# Shaping a nanobody against a Bosea DUF6894 protein

The nanobody covers a surface of the Bosea DUF6894 domain-containing protein where beta strands lie beside a helix. The surface mixes nonpolar side chains with serines and charged groups.

Target sequence: MPKFRVTSNDPQGSSRQSIDYPSEQAASDDAQRSLADMAKDALPDGKRAHFKVRVEDQAGEEVYCGSLDFQGHGREKREGRDTTES

Starting nanobody: QVQLVESGGGLVQPGGSLRLSCAASGFPSGEFRLYAMGWFRQAPGQGLEAVAAIPGVFHAAYYADSVKGRFTISRDNSKNTLYLQMNSLRAEDTAVYYCAARKESDGYEPSEVDYWGQGTLVTVSS

Folding the sequences together gives this model.
Amino acid sequence: MPKFRVTSNDPQGSSRQSIDYPSEQAASDDAQRSLADMAKDALPDGKRAHFKVRVEDQAGEEVYCGSLDFQGHGREKREGRDTTES
Amino acid sequence: QVQLVESGGGLVQPGGSLRLSCAASGFPSGEFRLYAMGWFRQAPGQGLEAVAAIPGVFHAAYYADSVKGRFTISRDNSKNTLYLQMNSLRAEDTAVYYCAARKESDGYEPSEVDYWGQGTLVTVSS
Repeated sequence: MPKFRVTSNDPQGSSRQSIDYPSEQAASDDAQRSLADMAKDALPDGKRAHFKVRVEDQAGEEVYCGSLDFQGHGREKREGRDTTES
Repeated sequence: QVQLVESGGGLVQPGGSLRLSCAASGFPSGEFRLYAMGWFRQAPGQGLEAVAAIPGVFHAAYYADSVKGRFTISRDNSKNTLYLQMNSLRAEDTAVYYCAARKESDGYEPSEVDYWGQGTLVTVSS
């Protein structure tokens, strides 16, 4: 099976490992599911969080990259934010 | 101060089952999932053999050919615990089983392990 280099980043840190997958699609699908799982496991503990996964083939070429950027706010006034750009 | 403590070993008849657990402590909060976890075993007079390994976040597990279809590795990151379900046990599965943790690795070599457990003995005998 082809080997892929997979990287994950979340508020707790990063990891990097080589994993065998039957195809690029299988590696990318797993990365996508893992990105969702990281967010599910880390929220709602933060007001802002960034999550990232990356898959490279053996040549070092990126075959998938996904990210989620969560930010939210409560009922407070939205001072200093420019909402006219939408 | 990371410690890995195995449990669940013992004597079992061929065809039986055991479930091994590895309790991890001393990891900073939330850092257990940054480690790939694995099981190694050593039979009397033999070297260490990688049995199974599981990434911290991604889902693809590794199994040695000798245990595929009989053993299942799993982990619970909320409890900092690694498991090995061992079914259809055979005499040749008799060994001391070690829990292992490694943060970055290109393979399953013992020299790449960051932390080792003390081992738990599994004996498969009539």

Numbering runs sequentially along each chain, without an antibody scheme. Every structure here, like every gain, loss or lack of effect, is computed rather than measured. Each mutant is built on and compared with the template, meaning the best design so far. All changes are in the nanobody, and target residues are labelled as such.

## CDR2 and CDR3 along the strands and helix

Q: What do A60Y in CDR2 and E104D in CDR3 do to the starting design?

A: Together they are predicted to strengthen binding, and this mutant becomes the template. The tyrosine keeps alanine's contact with target Y21 and extends to target P22. D104 hydrogen-bonds to the backbone of target R16, which the longer glutamate only grazes. Its neighbours K103 and S105 gain backbone hydrogen bonds to target Q17 and R16, respectively. Either change could account for the gain.

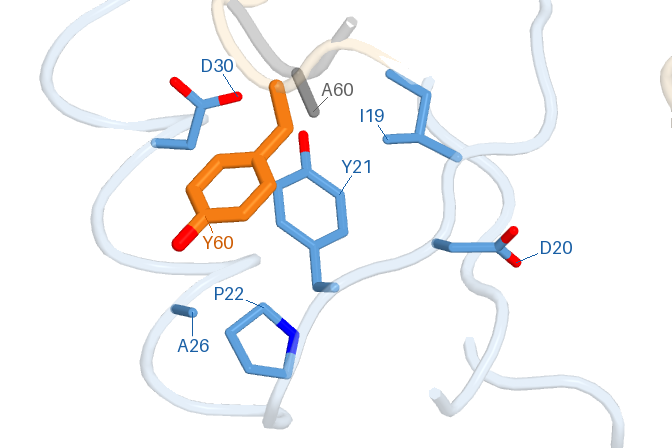
A60Y near target Y21 and P22, with the old side chain gray, the new one orange and target residues blue. Only one of the repeated predictions is pictured each time, with dashes for its possible hydrogen bonds; the text follows the consensus of the predictions, so the two can differ.

Q: How does F58V in CDR2 fare?

A: It is predicted to weaken binding greatly. F58 lies between strands and helix, against target V6, T7, S8, I19, A31, S34 and V53. Valine reaches only target I19. It is hydrophobic too, but probably too small to fill this pocket.

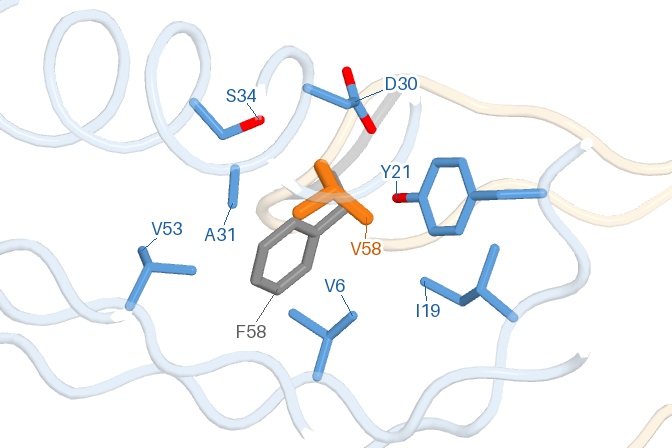
F58V among target V6, I19, A31, S34 and V53.

Q: What follows from K103H in CDR3?

A: Predicted binding is about the same, so the template keeps lysine. The backbone hydrogen bond to target Q17 gives way to glancing contact with target S14, R16 and Q17, which suggests that this bond is dispensable here.

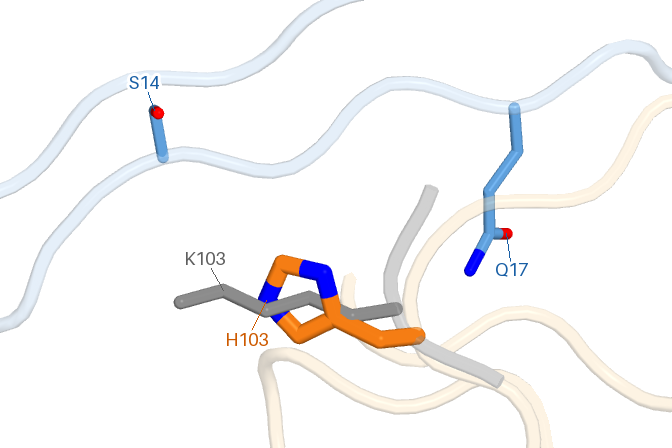
K103H beside target S14 and Q17.

Q: What about arginine in the pocket, with F58R?

A: This change is predicted to weaken binding severely. Arginine rests against target D30 and S34 and abandons the ring's nonpolar partners. Next door, the nanobody's H59 loses hydrogen bonds to those same helix residues. A charged group seems ill suited to the largely nonpolar pocket, and the disturbance appears to spread along the loop.

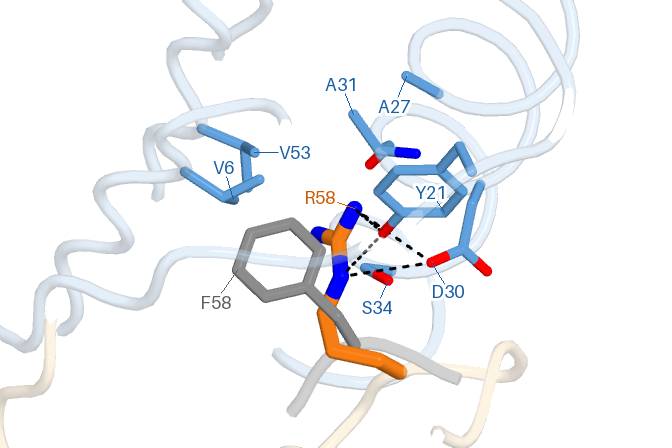
F58R with target V6, D30, A31 and S34.

Q: What is the effect of V57I in CDR2?

A: It is predicted to strengthen binding and joins the template. Isoleucine keeps valine's contact with target M38, reaches target S8 and forms a backbone hydrogen bond to target S34. The nanobody's Y60 also meets target D30. The extra methyl group may help the whole loop settle against the helix.

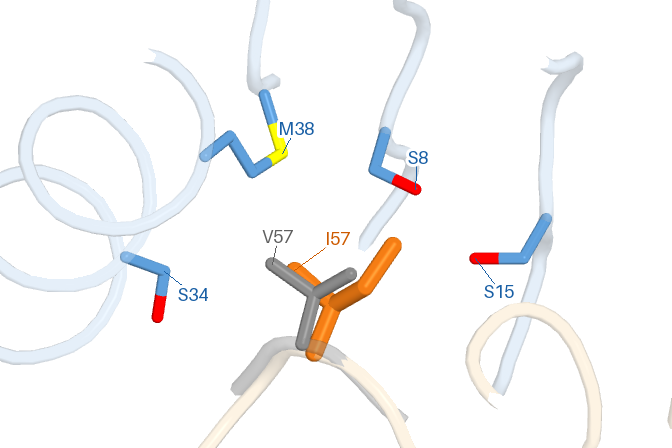
V57I near target S8, S34 and M38.

Q: How do F58M and H59N in CDR2 combine with D106E in CDR3?

A: The combination is predicted to weaken binding and is set aside. Methionine retains target V6, I19 and A31 but loses target T7, S8, S34 and V53. Asparagine preserves histidine's hydrogen bonds to target D30 and S34, without its bond to target D37 or its close fit against the helix. E106 keeps the salt bridge to target R5 and adds a hydrogen bond to target S18. The CDR2 losses plausibly outweigh that addition.

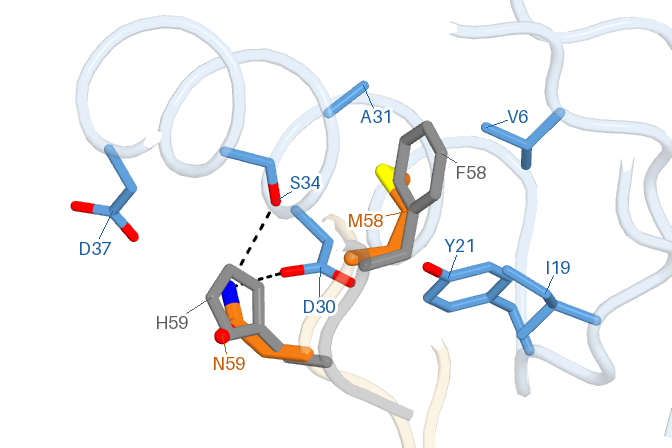
F58M and H59N with target V6, I19, D30, S34 and D37.

Q: What happens when CDR2 takes F58Y, Y60H and Y62H?

A: These changes are predicted to weaken binding sharply. In the template, F58 fills the pocket, Y60 lies against target Y21, P22 and D30, and Y62 skims target D20. The mutant cannot be placed reliably on the target, so there are no new contacts to explain the result or single out a change.

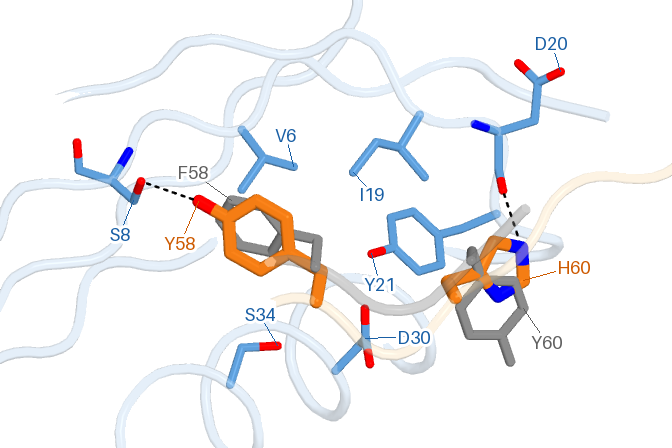
F58Y and Y60H with target V6, I19, Y21 and D30.

## CDR1, the strand edge and the helix face

Q: What comes of pairing G30L in CDR1 with S105Y in CDR3?

A: The pair is predicted to weaken binding, leaving the template as it is. Leucine rests against target Q12, which glycine hardly reaches. Tyrosine keeps serine's backbone pairing with target R16 and S18 but adds no contact. Elsewhere, Y60 leaves target D30 and K103 loses its bond to target Q17, hinting that the bulkier residues shift the fit.

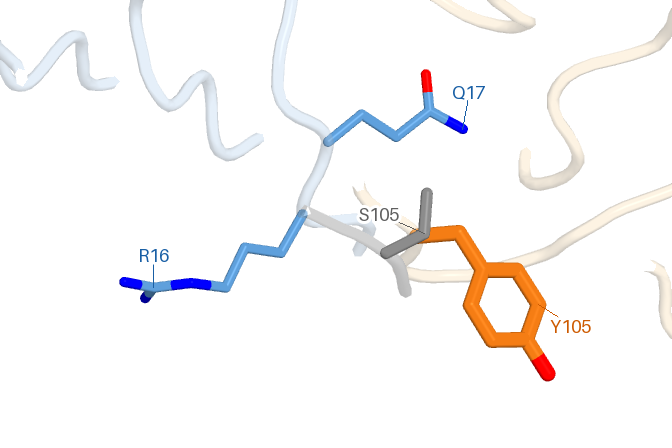
S105Y beside target R16 and Q17.

Q: How does a mutant with R33W in CDR1 and H59N compare?

A: Its predicted binding is much weaker. Tryptophan touches target D10 but cannot replace arginine's salt bridge to it. N59 bonds only to target D30, giving up histidine's contacts with target R33, S34 and D37. Both changes remove interactions with acidic residues, and their shares of the loss are unknown.

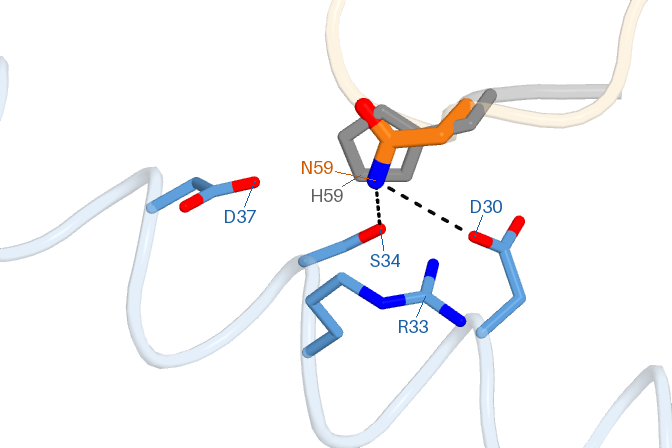
H59N facing target D30, R33, S34 and D37.

Q: What do R33V, F58T and D104Y do together?

A: They are predicted to weaken binding substantially. Valine loses the salt bridge to target D10 and finds no lasting partner. Small, polar threonine touches only target I19 and D30. Y104 trades the bond to the backbone of target R16 for hydrogen bonding to target S14 and contact along target S14 to R16, apparently too little to compensate.

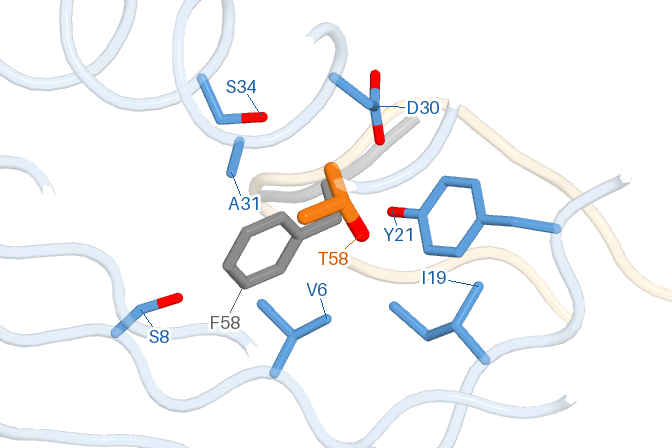
F58T among target V6, S8, I19, D30 and A31.

Q: And H59N alongside Y108F in CDR3?

A: A large drop in binding is predicted. Asparagine again bonds to target D30 and S34 but lacks the ring's packing and its bond to target D37. F108 loses tyrosine's faint contacts around target K3 and S18. The more extensive loss at position 59 makes H59N the likelier cause, though it is not tested alone.

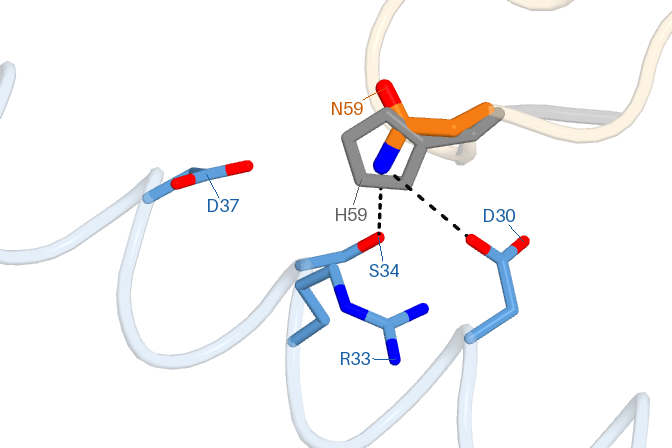
H59N near target D30, S34 and D37.

Q: What does H59P do on its own?

A: It is predicted to weaken binding greatly. Proline still touches target D30, but all of histidine's hydrogen bonds disappear, and I57 loses its bond to target S34. Proline has neither a backbone NH nor a polar side chain, and its rigidity may also distort the loop.

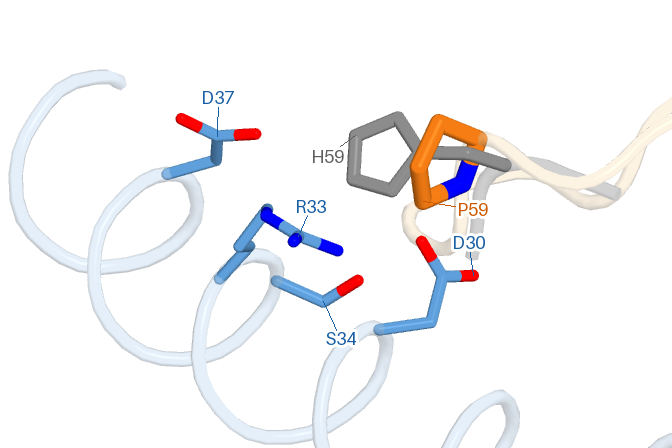
H59P with target D30, R33, S34 and D37.

Q: What if G30L and S105Y come with R102L in CDR3?

A: This trio is predicted to strengthen binding, and all three changes enter the template. L30 meets target Q12 and A42, while Y105 keeps its backbone pairing and lies against target Q17. L102 gives up arginine's backbone hydrogen bond to that glutamine, and the nanobody's L34 gains one. The nanobody's R33 adds a salt bridge to target D41 and contact with target M38.

Since G30L and S105Y fare worse on the same template without it, R102L makes the difference in this setting. Removing the long, charged arginine may let CDR1 and CDR3 rearrange around target Q17. Whether R102L would help alone is unknown.

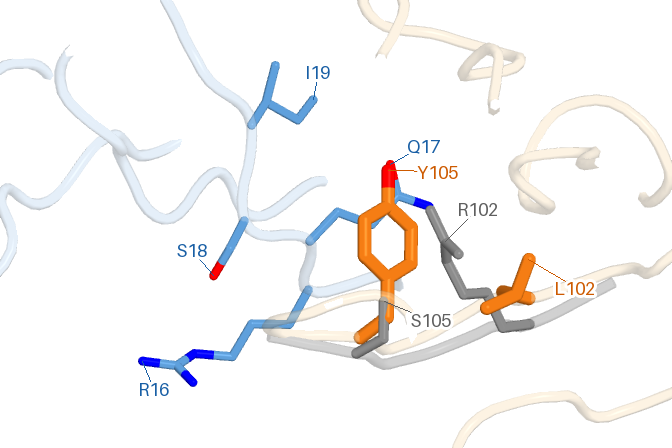
S105Y and R102L beside target R16, Q17, S18 and I19.

## The acidic patches and the pocket's rim

Q: How does the new template respond to R33L, Y60I and D104I?

A: The changes are predicted to weaken binding severely. Leucine touches target D41 but forfeits the salt bridges to target D10 and D41. I60 contacts target I19 and Y21 while losing target P22 and D30. I104 cannot make aspartate's hydrogen bond to the backbone of target R16. Aliphatic side chains seem poor substitutes for this set of polar ones.

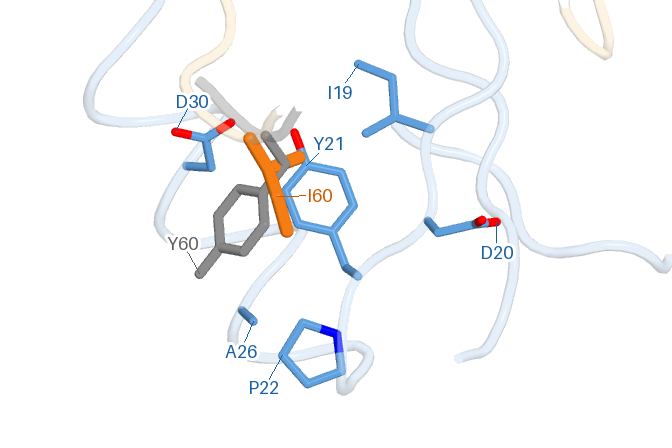
Y60I near target I19, Y21, P22 and D30.

Q: What is the result of I57A, Y60A and Y105D?

A: Binding is expected to be far weaker. A57 still contacts target S34 and M38, but A60 retains only target Y21. D105 keeps the backbone pairing and adds a backbone hydrogen bond to target R5, yet loses the ring's contact with target Q17. The salt bridge from the nanobody's R33 to target D41 also goes. Shrinking these side chains together probably loosens the fit across the loops.

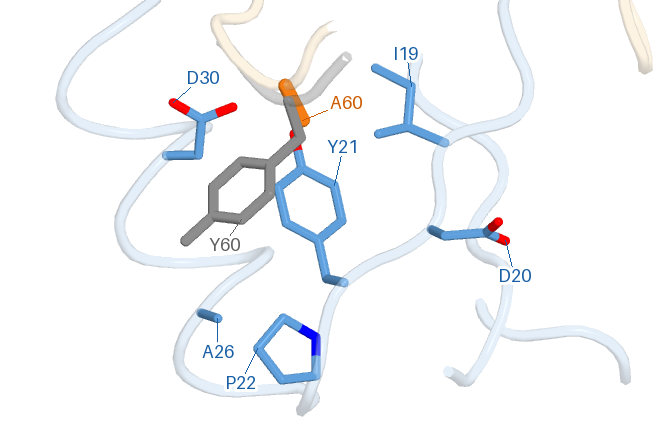
Y60A with target Y21, P22 and D30.

Q: What does S29F in CDR1 do?

A: It leaves predicted binding essentially unchanged and is not kept. Serine has no lasting contact, and phenylalanine merely brushes target Q12. The position appears too peripheral for the ring to matter.

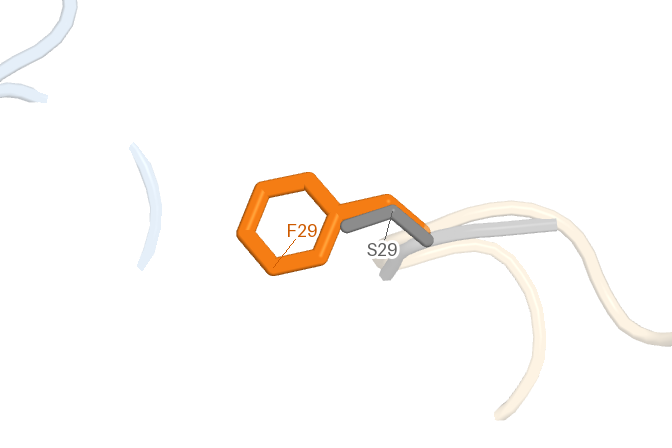
S29F, with no target residue close enough to be drawn.

Q: What if L30G, I57V and Y60A restore the starting residues at those positions?

A: The reversal is predicted to weaken binding. Glycine loses target A42 and nearly lets go of target Q12, while alanine loses target P22 and D30. Valine retains the contacts with target S34 and M38 and adds target S8. This points toward positions 30 and 60, without isolating either.

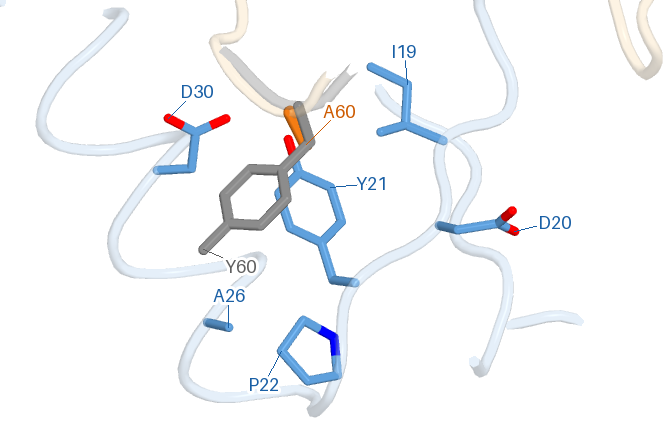
Y60A beside target I19, Y21, P22 and D30.

Q: How do R33E and Y108W fare together?

A: They are predicted to weaken binding. Arginine's salt bridges to target D10 and D41 vanish, and glutamate puts a negative charge beside target D41. W108 loses only a faint contact with target S18. The charge reversal is therefore the more plausible cause.

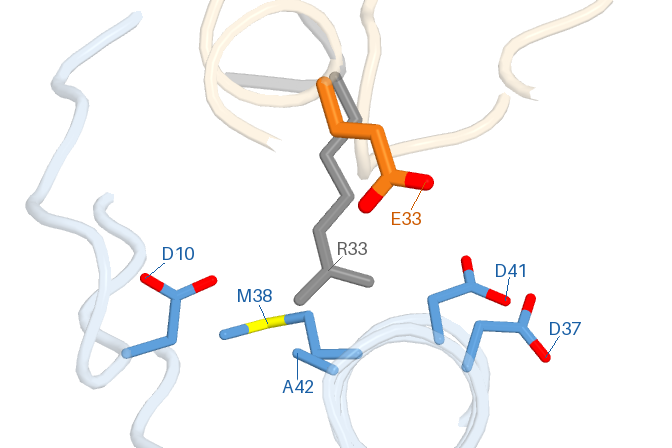
R33E near target D10, M38 and D41.

Q: What happens with P55E and H59F in CDR2?

A: The pair is predicted to weaken binding drastically. In the template, P55 rests on target I19, and H59 hydrogen-bonds to target D30, S34 and D37. The mutant's placement is too uncertain for its contacts to be read. A charge beside target I19 and a ring without hydrogen-bonding groups could both be unfavorable, but that is inferred from chemistry alone.

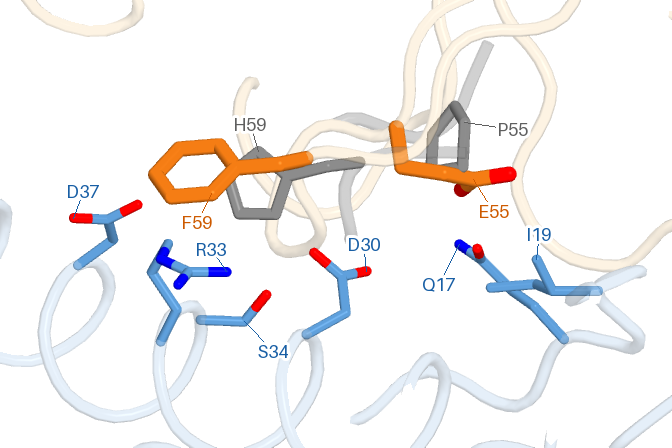
H59F and P55E with target I19, D30, S34 and D37.

## The whole interface

The best design overall carries G30L, V57I, A60Y, R102L, E104D and S105Y. It is predicted to bind far more strongly than the starting nanobody, and its interface is modelled with confidence.

Final nanobody: QVQLVESGGGLVQPGGSLRLSCAASGFPSLEFRLYAMGWFRQAPGQGLEAVAAIPGIFHYAYYADSVKGRFTISRDNSKNTLYLQMNSLRAEDTAVYYCAALKDYDGYEPSEVDYWGQGTLVTVSS

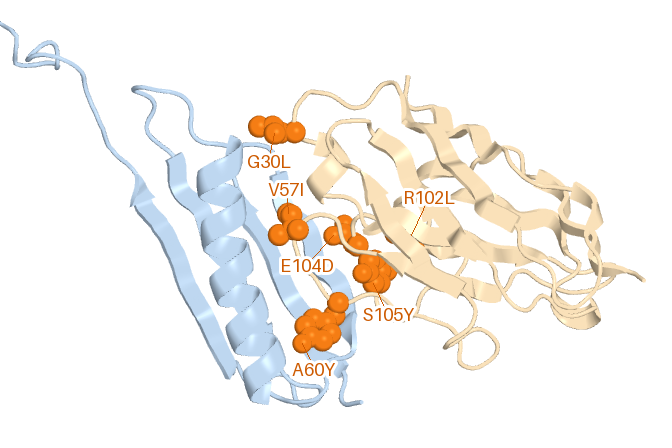
The final complex, with the target pale blue, the nanobody pale orange and side chains that differ from the start as orange spheres.

The predictions favor a CDR2 built around F58 and H59. Position 58 suits a large nonpolar ring among target V6, I19, A31 and V53. Position 59 suits histidine, which both lies against the helix and hydrogen-bonds to target D30, S34 and D37. Every mutant that replaces either residue fares worse. Flanking them, the favored residues are isoleucine at 57, against target M38, and tyrosine at 60, spanning target Y21, P22 and D30.

In CDR1, the predictions favor a positive arginine at 33 to pair with target D10 and D41. In CDR3, they favor aspartate at 104 bonding to the target's backbone, and tyrosine at 105 lying on target Q17 while its own backbone pairs with target R16 and S18. The nanobody's L30, L102 and Y105 are best treated as a set.

The clearest things to avoid are a small or charged residue at 58 and proline at 59. Mutants with several changes also argue against removing or reversing the charge at 33, shrinking the side chain at 60, and adding bulk at 30 and 105 while arginine remains at 102.